Biochemist: The target is a bacterial anti-sigma factor antagonist, and the binder is a nanobody.

Target sequence: MEIKLETINNITILNVEGDIFAEDSMKLKDALDKLFQSNKIKVILNLDKTNVISSVGLGVILAALIKFRKYSGDICLCLVKDFVKKVLKTTKVDNIVEAYENVAAAVEALS

Starting nanobody: QVQLVESGGGLVQPGRSLRLSCAASGYISRFKRSAWYRQAPGKQRELVASIYSNGYIVYADSVKGRFTISRDNGKNTVYLQMNSLKPEDTAVYYCNVGSPAYWGQGTQVTVSS

In silico complex, binder last:
């Protein structure tokens, strides 16, 4: 799994390239922790190339989201594929995290 | 657009209670999350409490057991009951709902002897 960053205004986009397995979770956590330490706490996870997410990876996202929201930041998703949507729904994480149809909609929501 | 108006702030002595209200111009039941934030002078805005449409509630550690967030969908209002107020609770309190995020103008709470 690879992560590529983009910035639009004060919003950071993490382009996740590949599935998020348990062994990838520390790479994702480190990327989110670095953003928090830099006060870059408006974040979009672009999941257009992610077919599978592990429970550990999902836990990393939730822990970071709670921490970001503590300081008026947020983490949201975009371009979420069907299987990952199903995982979000069955775990009820879809009640906590927002998901948008595309990057532009996510950017507007965090603006 | 959703407009939010906070009320119920004021000057009170330590140990007293206040109830903040946030009236929304639209149906708050369609938003997954409603929250109260506060900002003390010279500090960044921080979460006080949030309530989700599924009943999940989060409190800042500093207010657990003293503050209670609730919402009334019929009145389009989010509440923050603040009991056992302390001087460190002094701040401007902001209501926040939904995504895209809507913010109120804030209401001042001052706790001083």
């Amino acid at each position: 799994m690879e992560i590529k960053l983009e910035t639009i205004n004060n919003i950071t986009i993490l382009n996740v390239e590949g599935d998020i397995f348990a062994e990838d979770s520390m790479k994702l956590k480190d990327a989110l922790d670095k953003l928090f330490q830099s006060n870059k706490i408006k974040v979009i996870l672009n999941l257009d190339k992610t077919n599978v997410i592990s429970s550990v990876g999902l836990g990393v996202i939730l822990a970071a989201l709670i921490k970001f929201r503590k300081y008026s930041g947020d983490i949201c998703l975009c371009l979420v594929k069907d299987f990952v949507k199903k995982v979000l729904k069955t775990t009820k994480v879809d009640n906590i995290v927002e998901a948008y149809e595309n990057v532009a909609a996510a950017v507007e929501a965090l603006s | 657009q959703v407009q939010l108006v906070e009320s119920g702030g004021g000057l009170v002595q330590p140990g007293r209670s206040l109830r903040l209200s946030c009236a929304a111009s639209g149906y708050i039941s369609r938003f997954k999350r409603s929250a109260w934030y506060r900002q003390a002078p010279g500090k960044q805005r921080e979460l006080v409490a949030s309530i989700y449409s599924n009943g999940y509630i989060v409190y800042a550690d500093s207010v657990k057991g003293r503050f209670t967030i609730s919402r009334d969908n019929g009145k389009n209002t989010v509440y923050l009951q603040m009991n056992s107020l302390k001087p460190e609770d002094t701040a401007v309190y902001y209501c926040n709902v939904g995504s895209p995020a809507y913010w109120g103008q804030g209401t001042q709470v001052t706790v001083s002897s």

Where does the nanobody sit?

Structural biologist: Every complex here is a model, and every binding outcome is predicted from those models, not measured. With each chain numbered sequentially, the site includes the target's helical residues R69, K70 and D94 to I96, loop residues Y71 and S72, and strand residue E98. The nanobody meets them with CDR1, CDR2 and its framework residues Y37, Q44, L47 and W103. Each step is compared with the best design so far, the reference.

Biochemist: What does Y52P, in the binder's CDR2, do?

Structural biologist: It is predicted to bind much more weakly. Y52 hydrogen-bonds to target R69 and rests against target I96. The variant has no reliable placement, but proline lacks both the aromatic ring and the hydroxyl, and may also distort the backbone.

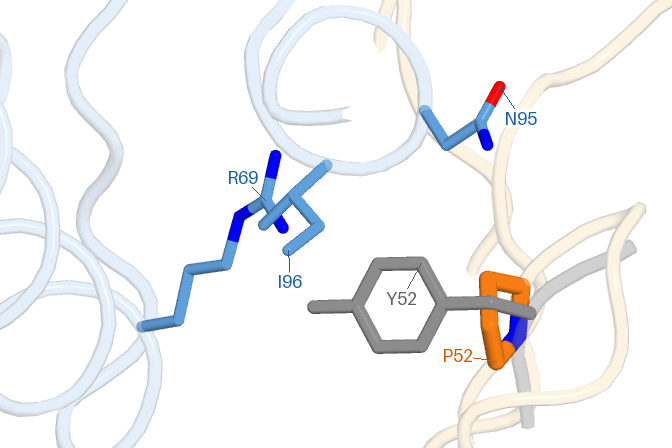
Y52P, with the old side chain in gray, the new one in orange, and target R69, N95 and I96 in blue. Throughout, dashed lines are the polar contacts of just the one model drawn; a bond that most other predictions lack is treated as absent in the text.

Biochemist: What about K32Y/P100L, in CDR1 and CDR3?

Structural biologist: Weaker binding is predicted. Binder K32 forms a salt bridge with target E98, hydrogen-bonds to the backbone of D94 and lies against N95, while binder P100 only grazes target A109. The variant's position is uncertain, and neither replacement can be blamed alone.

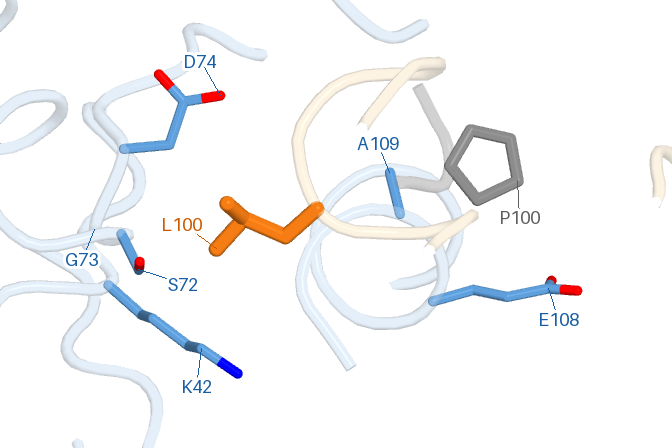
P100L, laid onto the reference pose, with target K42, S72 to D74, E108 and A109.

Biochemist: How does Y52F fare?

Structural biologist: It is expected to bind far more weakly. The model finds no dependable pose, but phenylalanine lacks only the tyrosine's hydroxyl, which suggests that the hydrogen bond to target R69 matters greatly.

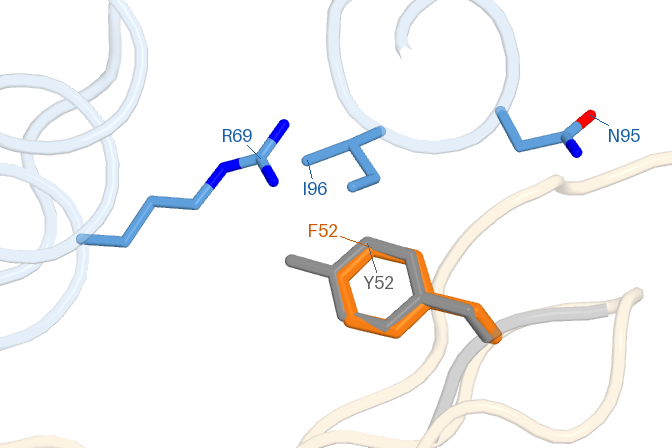
Y52F beside target R69, N95 and I96.

Biochemist: And K32I?

Structural biologist: The prediction is weaker binding. Its new contacts cannot be trusted, though isoleucine's side chain can neither pair with target E98 nor donate a hydrogen bond to the D94 backbone, which may explain the loss.

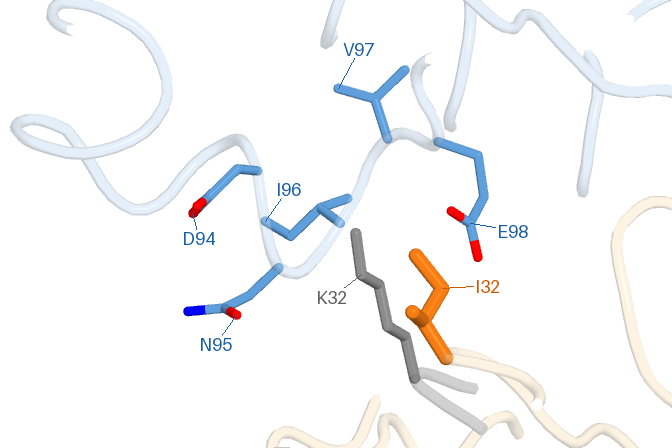
K32I with target residues D94 to E98.

Biochemist: What comes of Y52W/P100I?

Structural biologist: This pair is predicted to bind much more weakly, and it settles into no clear pose. Tryptophan is bulkier than tyrosine and lacks the hydroxyl that probably engages target R69. That fits the earlier results at binder position 52, although P100I may contribute.

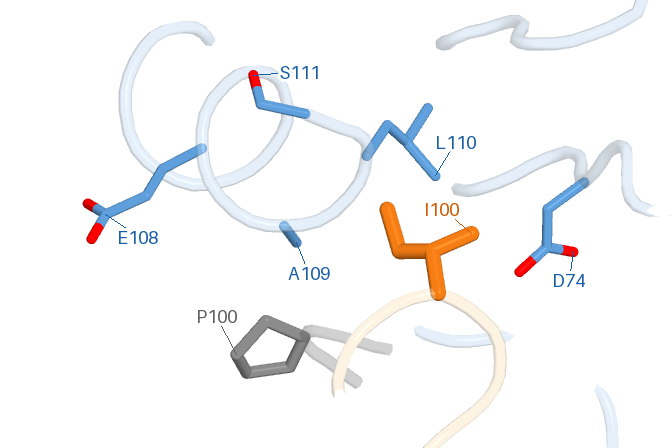
P100I, laid onto the reference pose, with target D74 and E108 to S111.

Biochemist: What happens with K32R?

Structural biologist: Predicted binding is far weaker, and the complex is too uncertain to read. Arginine keeps the positive charge, so charge alone seems insufficient. Perhaps lysine's compact tip fits between target E98 and the D94 backbone where a broad guanidinium group cannot.

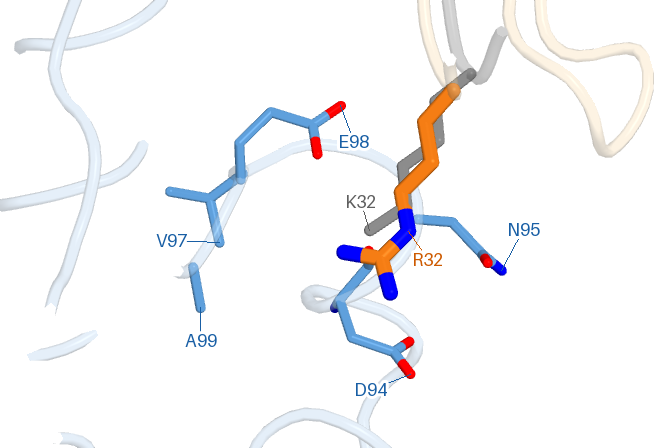
K32R near target D94, N95, V97, E98 and A99.

Biochemist: And F31I/P100K?

Structural biologist: That variant is modelled as binding more weakly, with no reliable placement. F31, in CDR1, has no lasting contact with the target, and P100 merely brushes target A109, so the old contacts do not explain the result.

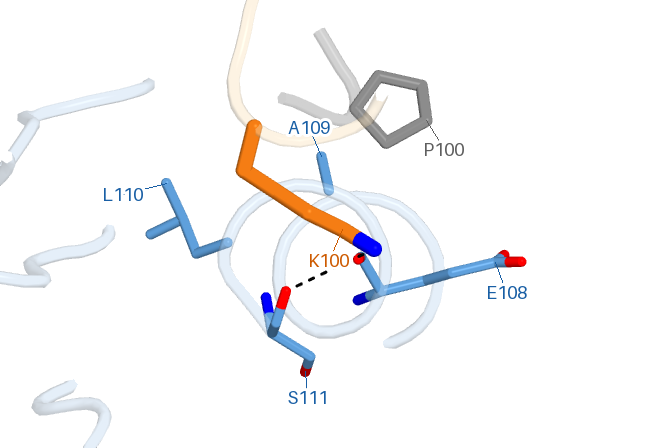
P100K with target residues E108 to S111.

Biochemist: What does P100R do alone?

Structural biologist: It is predicted to bind more weakly, so the starting design remains the reference. Proline has little contact to lose, and the variant's pose is unresolved. A long, positive side chain may simply suit the area around target A109 poorly.

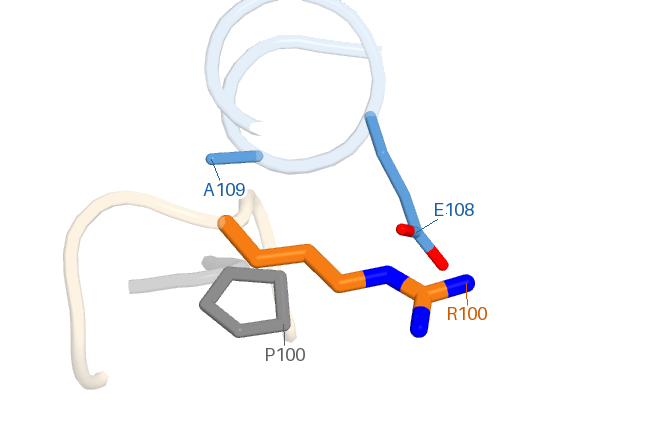
P100R beside target E108 and A109.

Biochemist: How about Y56I, in CDR2?

Structural biologist: It is predicted to bind more tightly and becomes the reference. Neither tyrosine nor isoleucine touches the target consistently here, so the contacts offer no explanation. An indirect effect on the loop is possible.

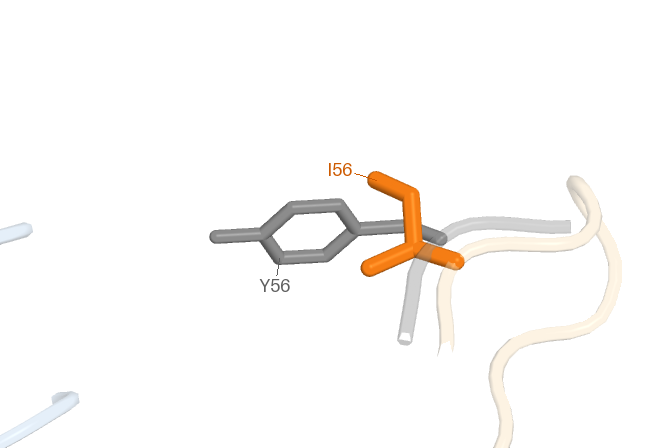
Y56I, with no target residue close enough to draw.

Biochemist: What does N54R do in the same loop?

Structural biologist: The models predict weaker binding. In the reference, binder N54 only skims target N95, whereas arginine lies against it and adds a hydrogen bond. Extra contact is thus no guarantee of a gain, perhaps because holding a long, charged side chain there costs more than it returns.

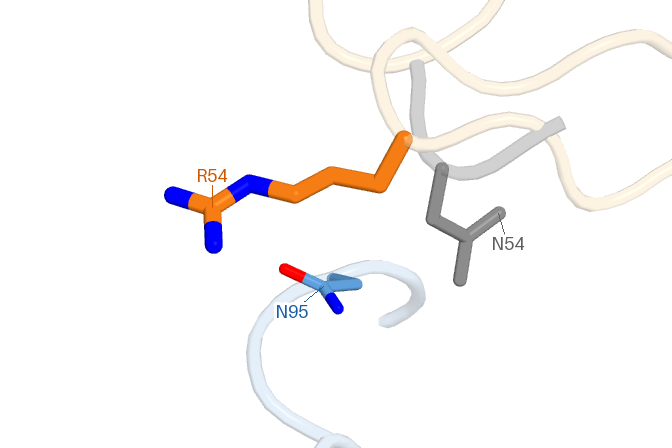
N54R beside target N95.

Biochemist: And N54V?

Structural biologist: Tighter binding is predicted, and N54V joins Y56I in the reference. Valine turns the glancing touch on target N95 into real packing. Being small, neutral and fairly rigid, it plausibly does so at less cost than arginine.

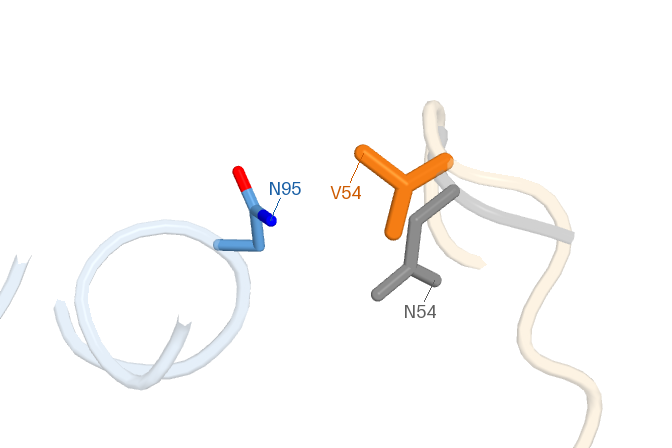
N54V beside target N95.

Biochemist: What about R33K/Y52L?

Structural biologist: It is expected to bind much more weakly, and cannot be placed with confidence. Binder R33, in CDR1, lies against target R69, the same residue that Y52 hydrogen-bonds to. Leucine cannot make that bond, but this step does not separate the two replacements.

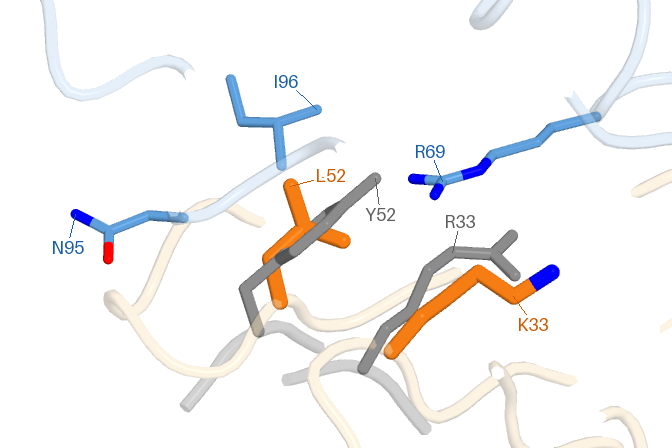
R33K/Y52L with target R69, N95 and I96.

Biochemist: How does R30N/P100T fare?

Structural biologist: It is predicted to bind much more tightly, and both replacements enter the reference. Binder position 30, in CDR1, has no stable target contact before or after. P100, which by this stage rests on target D74 and L110, gives way to a threonine that sits against G73 and L110. T100 also hydrogen-bonds to the L110 backbone and makes a backbone-to-backbone hydrogen bond with target A109.

Elsewhere, binder Q44 gains a hydrogen bond to target N39, and binder K32 loses its salt bridge to E98. Unlike proline, threonine has a backbone NH and a hydroxyl to offer, a plausible source of the gain, though R30N may share the credit.

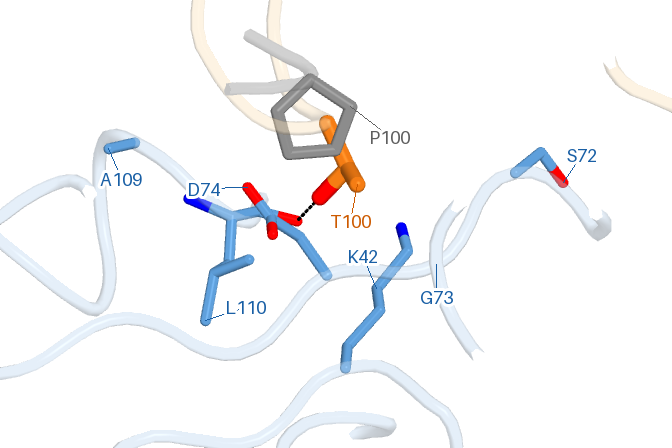
P100T among target K42, S72 to D74, A109 and L110.

Biochemist: What does T100L do from there?

Structural biologist: Predicted binding is about the same, so the reference keeps T100. Leucine gives up the hydrogen bond to target L110 but keeps the backbone bond with A109 and extends its packing to K42, S72 and D74. Binder R45 also gains a backbone hydrogen bond to target S72. These gains may offset the loss.

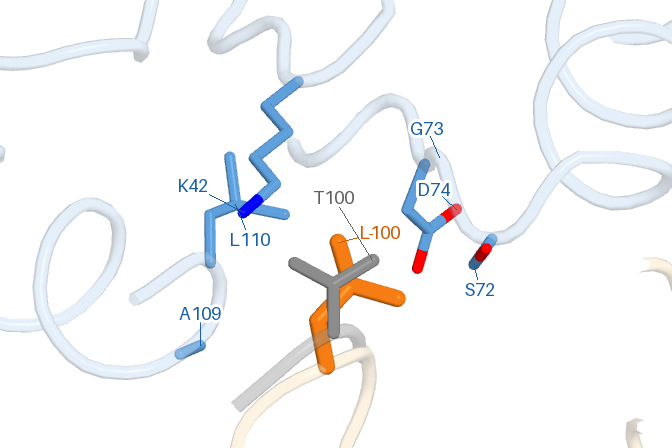
T100L among target K42, S72 to D74, A109 and L110.

Biochemist: And T100N?

Structural biologist: That is predicted to bind far more weakly. Asparagine still touches target L110 and hydrogen-bonds to the S72 backbone, but the bonds to A109 and L110 disappear, as does the packing of binder S99 on A109. Binder K32 regains its E98 salt bridge and touches D94, which apparently cannot make up for a looser CDR3.

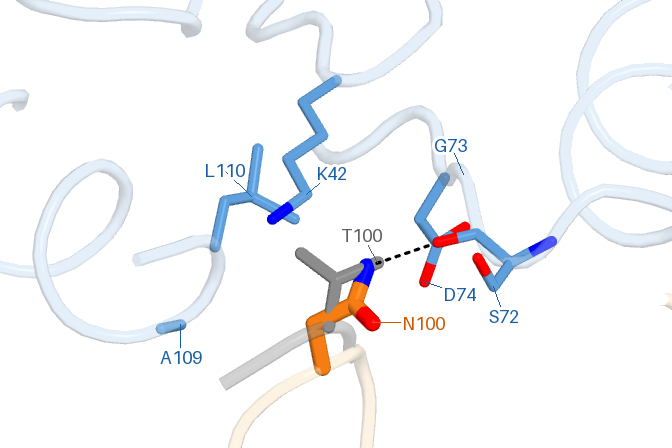
T100N among target K42, S72 to D74, A109 and L110.

Biochemist: What comes of R33Q/S99V?

Structural biologist: Much weaker binding is predicted. Glutamine loses the contact that R33 has with target R69. Binder S99, in CDR3, hydrogen-bonds to target D74 and touches A109, whereas valine leans on R69 and D74 without that bond.

Binder T100 loses its contact with target G73 and trades its backbone-to-backbone bond with A109 for another hydrogen bond to that backbone. Binder R45 leaves target S72, although the K32 salt bridge returns. Either replacement could be responsible.

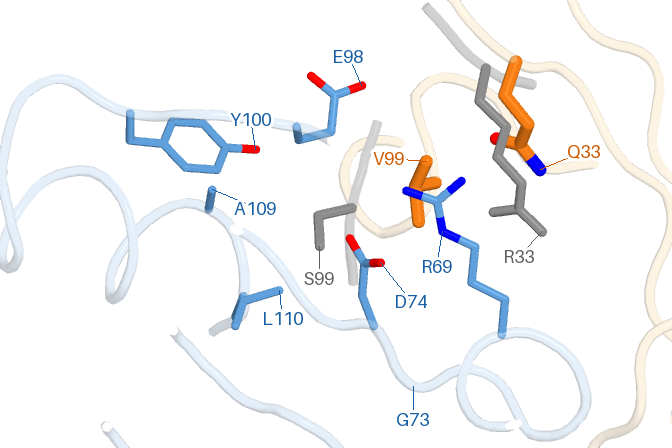
R33Q/S99V with target residues including R69, G73, D74, E98 and A109.

Biochemist: What does R33K do by itself?

Structural biologist: It is expected to bind more weakly. Lysine still lies against target R69, and the close approach of two positive charges is gone, which ought to help. The contacts therefore leave this unexplained, though arginine's flat guanidinium group may stack better against another arginine.

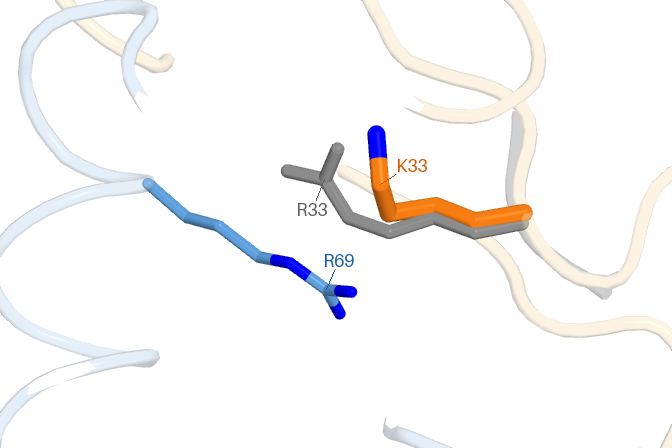
R33K beside target R69.

Biochemist: And T100M?

Structural biologist: The prediction is weaker binding, so the reference stands. Methionine contacts target S72, G73, D74 and L110, much as leucine does, but lacks both of threonine's hydrogen bonds, and binder S99 loses touch with A109. The contrast with leucine suggests that packing serves here only while the hold on target A109 survives.

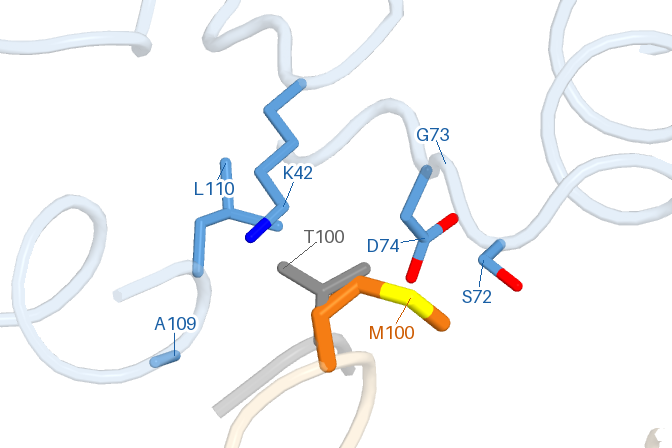
T100M among target K42, S72 to D74, A109 and L110.

Biochemist: Which design comes out best overall?

Structural biologist: The one carrying R30N/N54V/Y56I/P100T. It is predicted to bind much more tightly than the start, and its interface is modelled with confidence.

Final nanobody: QVQLVESGGGLVQPGRSLRLSCAASGYISNFKRSAWYRQAPGKQRELVASIYSVGIIVYADSVKGRFTISRDNGKNTVYLQMNSLKPEDTAVYYCNVGSTAYWGQGTQVTVSS

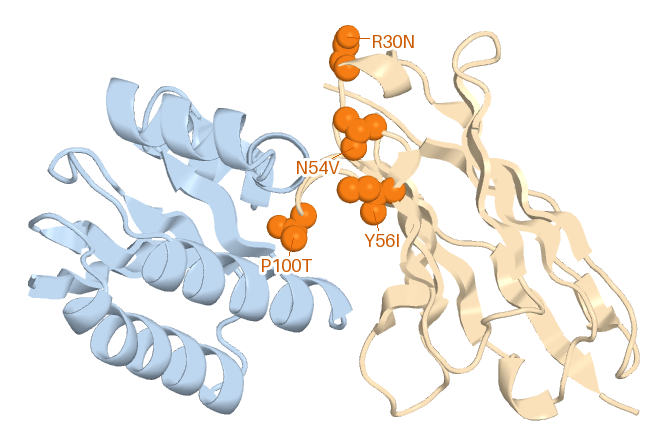
The whole final complex, with the target in pale blue, the binder in pale orange, and the side chains of R30N/N54V/Y56I/P100T as orange spheres.

Biochemist: So what does this target want from a binder?

Structural biologist: The predictions favor tyrosine at binder position 52, bonding to target R69 and covering I96, with arginine at 33 also against R69. They favor lysine at 32, which in the final design bonds to the backbone of target D94 and V97, while its salt bridge appears dispensable. Valine is preferred at 54, against target N95, and isoleucine at 56, for reasons the contacts do not show.

In CDR3, they favor threonine or leucine at 100, both of which keep the backbone bond with target A109. Alongside, binder S99 bonds to target D74, and binder A101 pairs its backbone with A109. Framework residues Y37, Q44, R45, L47 and W103 cover target R69 to S72, though no step varies them.

The predictions argue against losing the hydroxyl at binder position 52, swapping lysine and arginine at 32 or 33, putting a hydrophobic residue at 32, placing arginine at 54 or 100, or making any change that loosens CDR3 from target A109.